# Mutating a minibinder against a 4Fe-4S ferredoxin-type protein

The target was a 4Fe-4S ferredoxin-type domain-containing protein from Gammaproteobacteria.

Target sequence: MYFEKLNSLYSEKCVYCGMCLEHCPTYAVTKNESESPRGRISLISALNNGDLEVNIRSLTHINNCVLCLSCQKTCPANVNFQNIMETFRNKNFKNLSHKTKISLFINKVHMILKITFHKIKLL

Starting binder sequence: KKEEILKQIIDQLILAIKTLKEVLKRIKNSKDNGDDDDFILQLIEGIVIIINIINLIIDLILLK

Predicted complex (target, then binder):
């Protein structure tokens, strides 16, 4: 797997305040920090710094985000979440095998279906 | 906020149409093509887009 360290200008602005949690659909259905916007920023930072090696579980959490950007709209530190996610995905997903991509996207189908059923219960 | 959700739905529909066109081309050519994994990936990506559109429509129903 080809891997480059990313110098993300935006990940350092995050102060991990948690204002994003209530607006994130993947966090709402899982209550898993890794499925939250700030959790994804932390994963990306650790992967970019070399503190964590690229692994399927981290890529799965990062890929599960639907980029609705509700978190970005409410962020008091004005973190550009879209840029962080798109920069990381463009650099780290491009060279993945098709079988790995298929596995990531099957998990994403399961996640967004959980979101669908959660939203239907709110009707 | 309603206009933002509608724009996202339109963008996703455009992407779904492009993805469907590519899938249809590969179905026509599949018997001679060794890219089964690429075809499967495009199908799964199309499914993700469809479900995302459904979730956006539900968001519109939940808003007034």
């Amino acid at each position: 797997m080809y891997f480059e360290k990313l110098n993300s200008l935006y990940s350092e602005k995050c102060v991990y305040c948690g204002m994003c949690l209530e607006h994130c659909p993947t966090y709402a259905v899982t209550k898993n920090e890794s499925e939250s916007p700030r959790g994804r920023i932390s994963l990306i930072s650790a992967l970019n710094n070399g503190d964590l090696e690229v692994n399927i579980r981290s890529l799965t959490h990062i890929n599960n985000c639907v980029l609705c950007l509700s978190c970005q709209k409410t962020c008091p530190a004005n973190v550009n979440f879209q840029n962080i996610m798109e920069t990381f995905r463009n650099k780290n997903f491009k060279n993945l095998s098709h079988k790995t991509k298929i596995s990531l996207f099957i998990n994403k189908v399961h996640m967004i279906l959980k979101i669908t059923f959660h939203k239907i219960k709110l009707l | 906020k309603k206009e933002e959700i509608l724009k996202q739905i339109i963008d996703q529909l455009i992407l779904a149409i492009k993805t469907l066109k590519e899938v249809l081309k590969r179905i026509k050519n599949s018997k001679d093509n060794g890219d089964d994994d690429d075809f499967i990936l495009q199908l799964i990506e199309g499914i993700v887009i469809i479900i995302n559109i459904i979730n956006l429509i539900i968001d519109l129903i939940l808003l007034k």

All structures and outcomes below were predicted computationally, and none was tested by experiment.

## Variant 1: N to D at position 55

N to D at position 55 was predicted to impair binding severely. In the binder's second helix, N55 had rested against target T116 and hydrogen-bonded to both that residue and the backbone of target I112. The variant could not be placed reliably on the target. Aspartate matches asparagine in size but is charged and lacks its hydrogen-bond donor, which suggested that the site needed the neutral amide. The starting design remained the running best.

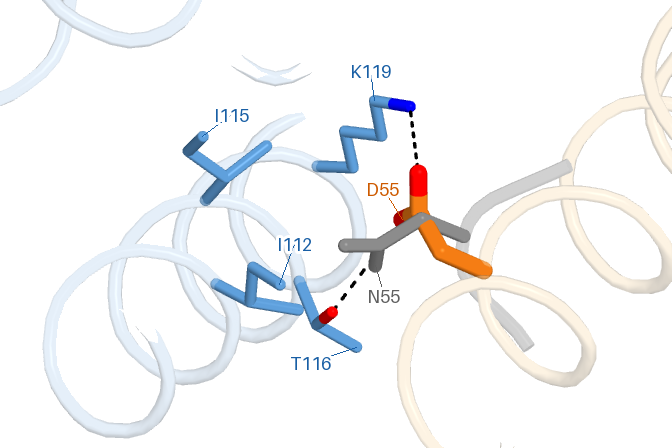
N to D at position 55 near target I112, I115, T116 and K119, with the old side chain gray, the new one orange and target residues blue. The close-ups each come from a single predicted structure, whose polar contacts are dashed; the text goes by what most predictions agree on, which may be fewer bonds.

## Variant 2: D to N at position 37, L to F at position 41

D to N at position 37 with L to F at position 41 was a loss for predicted binding. Binder D37 had touched target H98 and I102 and formed a salt bridge with K99, while binder L41 lay against target K101, I102 and F105. No dependable model of the complex emerged, so either the lost charge or the bulkier ring could have been responsible. Neither was kept.

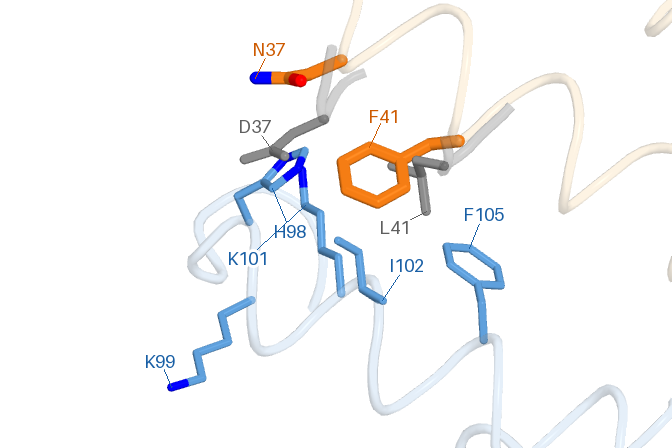
L to F at position 41 and D to N at position 37, with target H98, K99, K101, I102 and F105.

## Variant 3: Q to N at position 8, D to E at position 59

Introduced into the binder, Q to N at position 8 and D to E at position 59 compromised the computed affinity. Binder Q8, in the first helix, had only grazed target C68, whereas binder D59 formed a salt bridge with target K119. Both mutations preserved the functional group and altered its reach. A misplaced carboxylate was one possible cause, but the variant's position on the target was too uncertain to tell, and the pair was dropped.

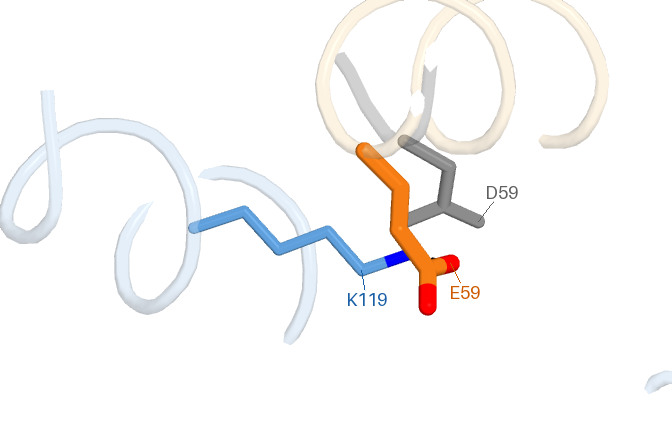
D to E at position 59, with target K119.

## Variant 4: I to L at position 51

Given I to L at position 51, binding was expected to improve. Leucine met the same hydrophobic target residues as isoleucine, I112 and L113, and elsewhere binder D38 drew away from target H98. These contacts did not explain the gain, although moving the side-chain branch farther from the backbone may have suited the helix or eased the fit. This variant became the running best.

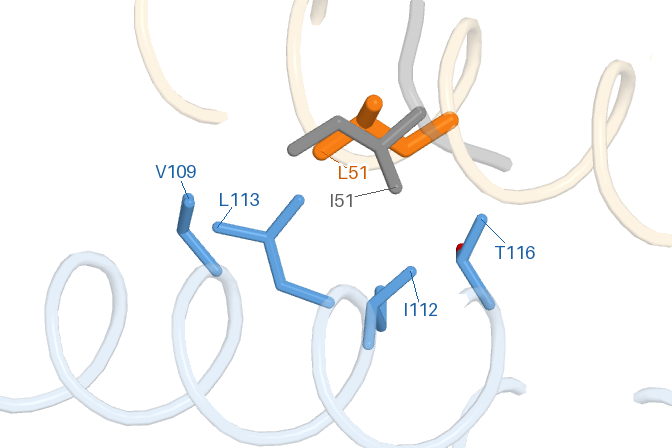
I to L at position 51, with target V109, I112, L113 and T116.

## Variant 5: D to P at position 37, D to E at position 38, L to A at position 41

The variant with D to P at position 37, D to E at position 38 and L to A at position 41 was predicted to perform far worse than the running best. Binder P37 and E38 both contacted target H98. However, binder L41 had covered target H98, K101, I102 and F105, and alanine only brushed the last two. Contacts gained elsewhere, including a salt bridge from binder E4 to target K73, did not compensate. Lost packing was a plausible cause, as was proline's constraint on the backbone, and all three mutations were discarded.

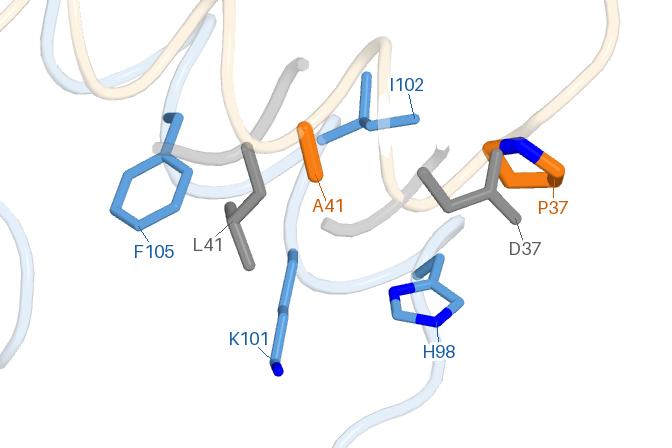
L to A at position 41 and D to P at position 37, with target H98, K101, I102 and F105.

## Variant 6: D to E at position 38, N to Y at position 55

Introducing D to E at position 38 and N to Y at position 55 gave much looser predicted binding. Binder D38 had scarcely reached target H98, while binder N55 hydrogen-bonded to target T116. The variant had no clear binding arrangement and was rejected. The large tyrosine ring was the likelier cause, given the earlier sensitivity of position 55, though it was not tested alone.

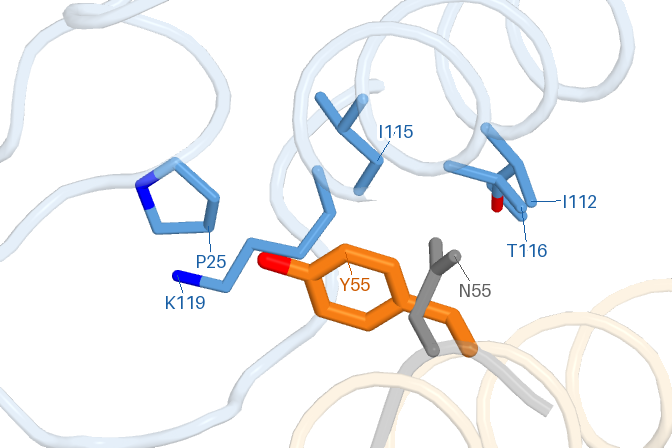
N to Y at position 55, with target P25, I112, I115, T116 and K119.

## Variant 7: Q to E at position 8, I to M at position 44, I to L at position 58

Q to E at position 8, I to M at position 44 and I to L at position 58 brought a large predicted improvement. Binder I58 had contacted only target K119, but leucine also reached T116 and I120. Binder M44 kept target I102 and F105 while giving up I106, and binder E8 touched target K73 more lightly than glutamine had.

Packing also shifted along the helix. Binder I47 and V48 gained target F105, and binder L51 gained target V109, while binder L41 retained only target K101. The helix may have settled better against the target's hydrophobic face, but no single mutation could be credited. All three entered the running best.

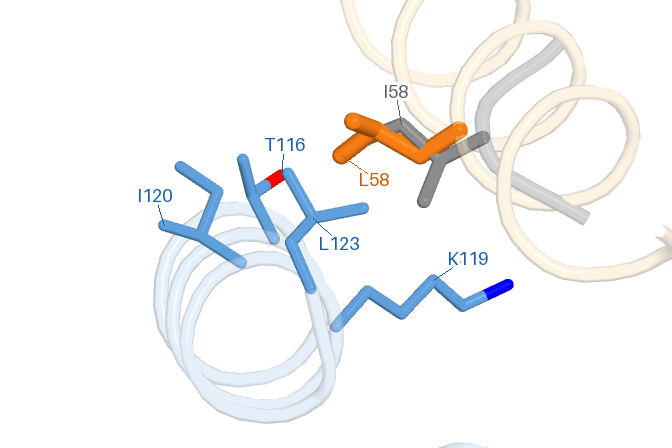
I to L at position 58, with target T116, K119, I120 and L123.

## Variant 8: I to V at position 27

I to V at position 27 was a large loss for modelled binding. Neither side chain at this first-helix position made a lasting contact with the target, so the interface offered no explanation. The smaller valine may have weakened the binder's internal packing. Isoleucine was retained.

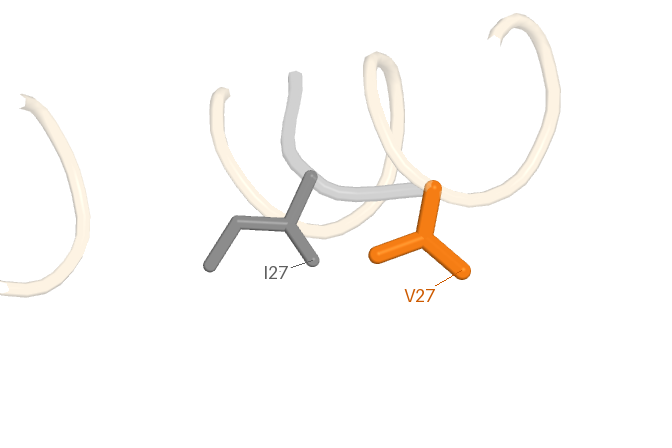
I to V at position 27, with the old binder overlaid on the new pose and no target residue near enough to draw.

## Variant 9: A to R at position 16, L to D at position 41

Placed in the binder, A to R at position 16 and L to D at position 41 improved the predicted affinity. Binder A16 had made no persistent contact, but the long arginine reached from the first helix to hydrogen-bond with the backbone of target V66 and L67. Binder L41 by now touched only target K101, and aspartate kept that contact while adding a salt bridge. Binder E8 also gained a salt bridge with target K73. Both mutations supplied complementary polar groups, so either could have helped, and both joined the running best.

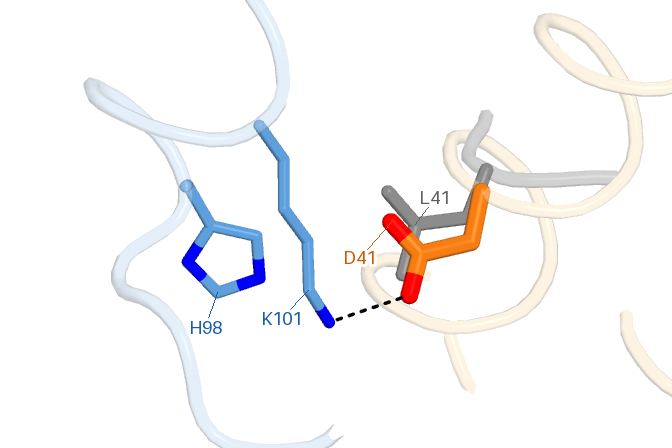
L to D at position 41, with target H98 and K101.

## Variant 10: D to N at position 37, D to E at position 41

The variant with D to N at position 37 and D to E at position 41 performed on par with the running best in the predictions. Binder N37 preserved the hydrogen bond to target H98, and binder E41 preserved the salt bridge with target K101. Binder I61 also settled against target L123. Position 37 apparently needed no charge here, and position 41 accepted either acid. The running best was unchanged.

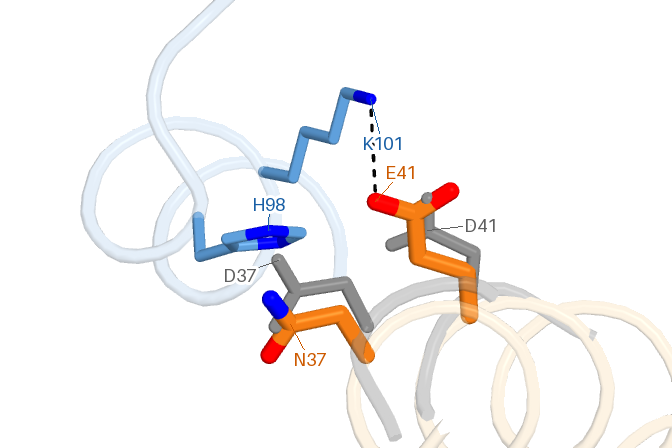
D to E at position 41 and D to N at position 37, with target H98 and K101.

## Variant 11: D to F at position 59

Introducing D to F at position 59 led to much looser computed binding. Binder D59 had formed a salt bridge with target K119, which phenylalanine could not supply, and no trustworthy placement was found for the variant. This single mutation suggested that the site favored a small acid over a bulky nonpolar ring. Aspartate stayed.

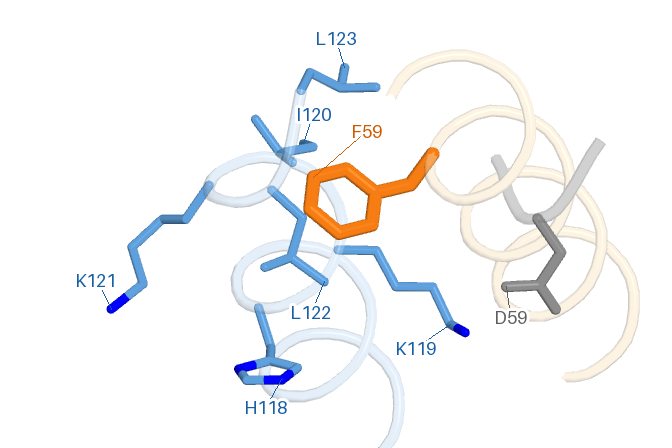
D to F at position 59, overlaid on the earlier design's pose, with target residues H118 to L123.

## Variant 12: V to I at position 48, N to L at position 52, L to I at position 60

V to I at position 48, N to L at position 52 and L to I at position 60 were a probable wash for predicted binding. Binder I48 kept target F105 and K108, binder L52 kept target V66, and both added target I112. Position 60 stayed off the interface. Binder N55 gained a hydrogen bond to target K119, but binder R16 lost its bond to target L67 and binder L58 left target T116. Gains and losses may have cancelled, and nothing was carried forward.

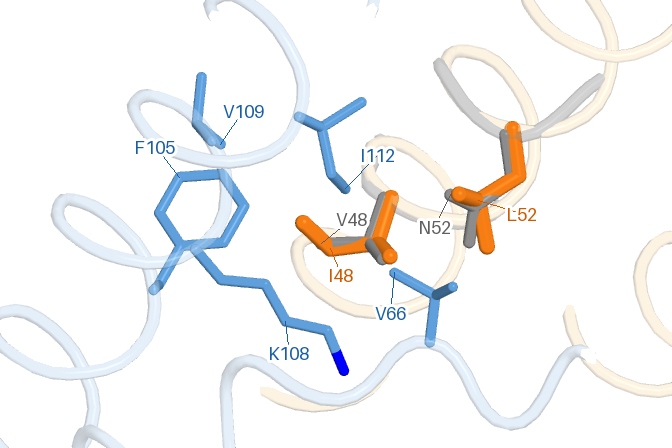
V to I at position 48 and N to L at position 52, with target V66, F105, K108, V109 and I112.

## Variant 13: D to E at position 36, G to A at position 46, I to K at position 61

D to E at position 36, G to A at position 46 and I to K at position 61 were together modelled as binding-neutral. Positions 36 and 46 had no stable target contact before or after, and lysine at 61 skimmed target L123 as isoleucine had. Binder N55 lost its packing against target K119 at no evident cost. These peripheral sites seemed tolerant, and the running best stood.

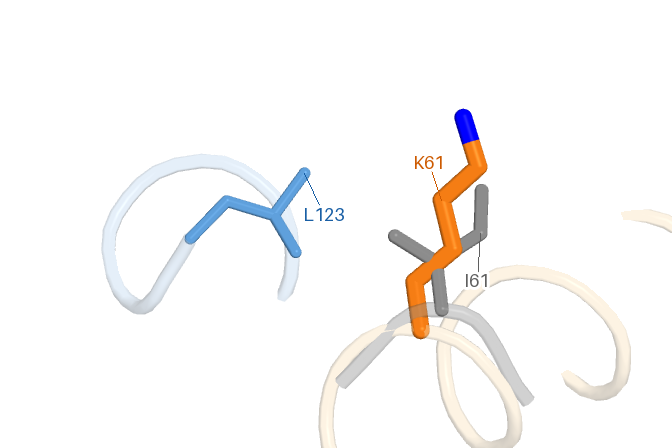
I to K at position 61, with target L123.

## Variant 14: R to M at position 16, D to S at position 41, L to Y at position 62

R to M at position 16, D to S at position 41 and L to Y at position 62 gave a severely compromised predicted affinity. Methionine could not make arginine's hydrogen bonds to the backbone of target V66 and L67, and serine lost the salt bridge with target K101. Tyrosine kept target K119 and L123 but lost L122, while binder L58 slipped off target T116. The damage could not be apportioned, though it was consistent with the polar contacts from variant 9 being useful. The variant was discarded.

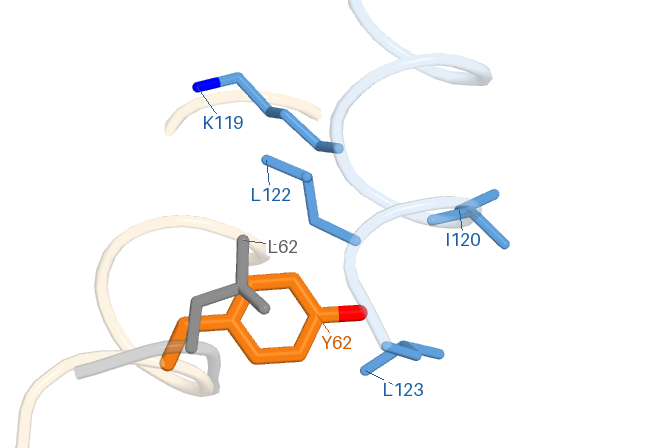
L to Y at position 62, with target K119, I120, L122 and L123.

## Variant 15: N to L at position 52, I to K at position 61

Given N to L at position 52 and I to K at position 61, binding was expected to diminish. Binder L52 again touched target I112 as well as V66, and binder K61 hardly met target L123. Binder R16 lost its hydrogen bond to target L67, while binder N55 gained one to target K119. Both shifts had occurred without a net penalty in variant 12, so the contacts left the decline unexplained. Each mutation had been tolerated in other company, but this pair was not kept.

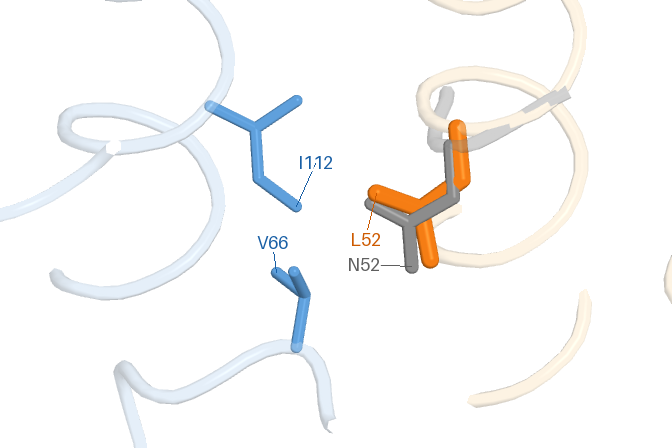
N to L at position 52, with target V66 and I112.

## Variant 16: D to E at position 37, V to I at position 48, I to K at position 61

The variant with D to E at position 37, V to I at position 48 and I to K at position 61 was predicted to bind about as well as the running best. Binder E37 gave up the hydrogen bond to target H98, binder I48 added target I112, and binder K61 remained at the fringe of target L123. Binder N55 no longer leaned on target K119. The lost hydrogen bond was perhaps dispensable, or offset by the new packing. The running best was retained.

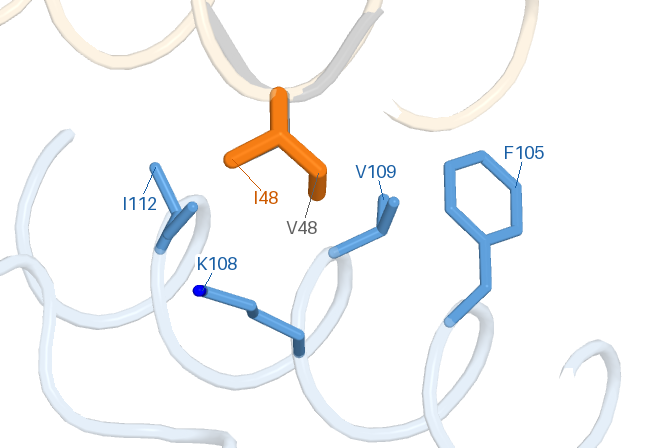
V to I at position 48, with target F105, K108, V109 and I112.

## Variant 17: Q to I at position 12, M to L at position 44, L to E at position 58

Introducing Q to I at position 12, M to L at position 44 and L to E at position 58 produced much looser modelled binding. Binder Q12 had only grazed target L67 and C68. Binder M44 had lain against target K101, I102 and F105, and binder L58 against target T116, K119 and I120. A charge beside target I120 or the loss of methionine's flexibility could have disturbed this packing, but without a reliable complex the causes could not be separated. The mutations were dropped.

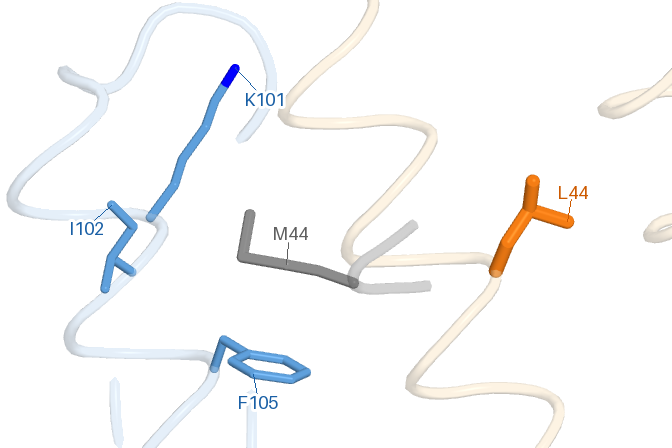
M to L at position 44, overlaid on the earlier design's pose, with target K101, I102 and F105.

## The final design

Variant 9 was the best overall, with a confidently modelled interface and far better predicted binding than the start. It carried Q to E at position 8, A to R at position 16, L to D at position 41, I to M at position 44, and I to L at positions 51 and 58.

Final sequence: KKEEILKEIIDQLILRIKTLKEVLKRIKNSKDNGDDDDFIDQLMEGIVIILNIINLILDLILLK

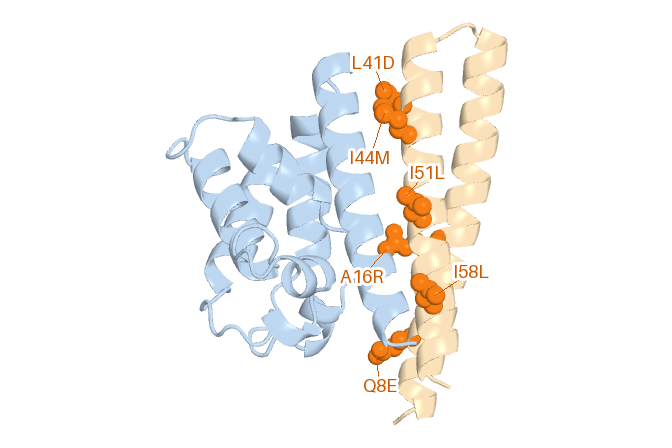
The final complex, with the target pale blue, the binder pale orange and side chains that differ from the start as orange spheres.

## What the target favored in a binder

The predictions favored a hydrophobic stripe along the binder's second helix, made of M44, I47, V48, L51, L58 and L62, facing the target from I102 to L123. Leucine outperformed isoleucine at position 51 on its own, whereas M44 and L58 were supported only in combination. Position 48 also accepted isoleucine.

Around this stripe, the favored design set acids against target lysines: E8 against K73, D41 against K101 and D59 against K119. Glutamate served about equally at position 41, where an acid was tried only after the neighboring packing had shifted. Binder N55 offered a neutral amide to target T116, and binder R16 donated hydrogen bonds to the target loop at V66 and L67.

The clearest changes to avoid were aspartate at position 55, phenylalanine at position 59 and valine at position 27, even though the last lay outside the interface. Combined mutations also cast doubt on tyrosine at position 55, alanine or serine at position 41 and glutamate at position 58.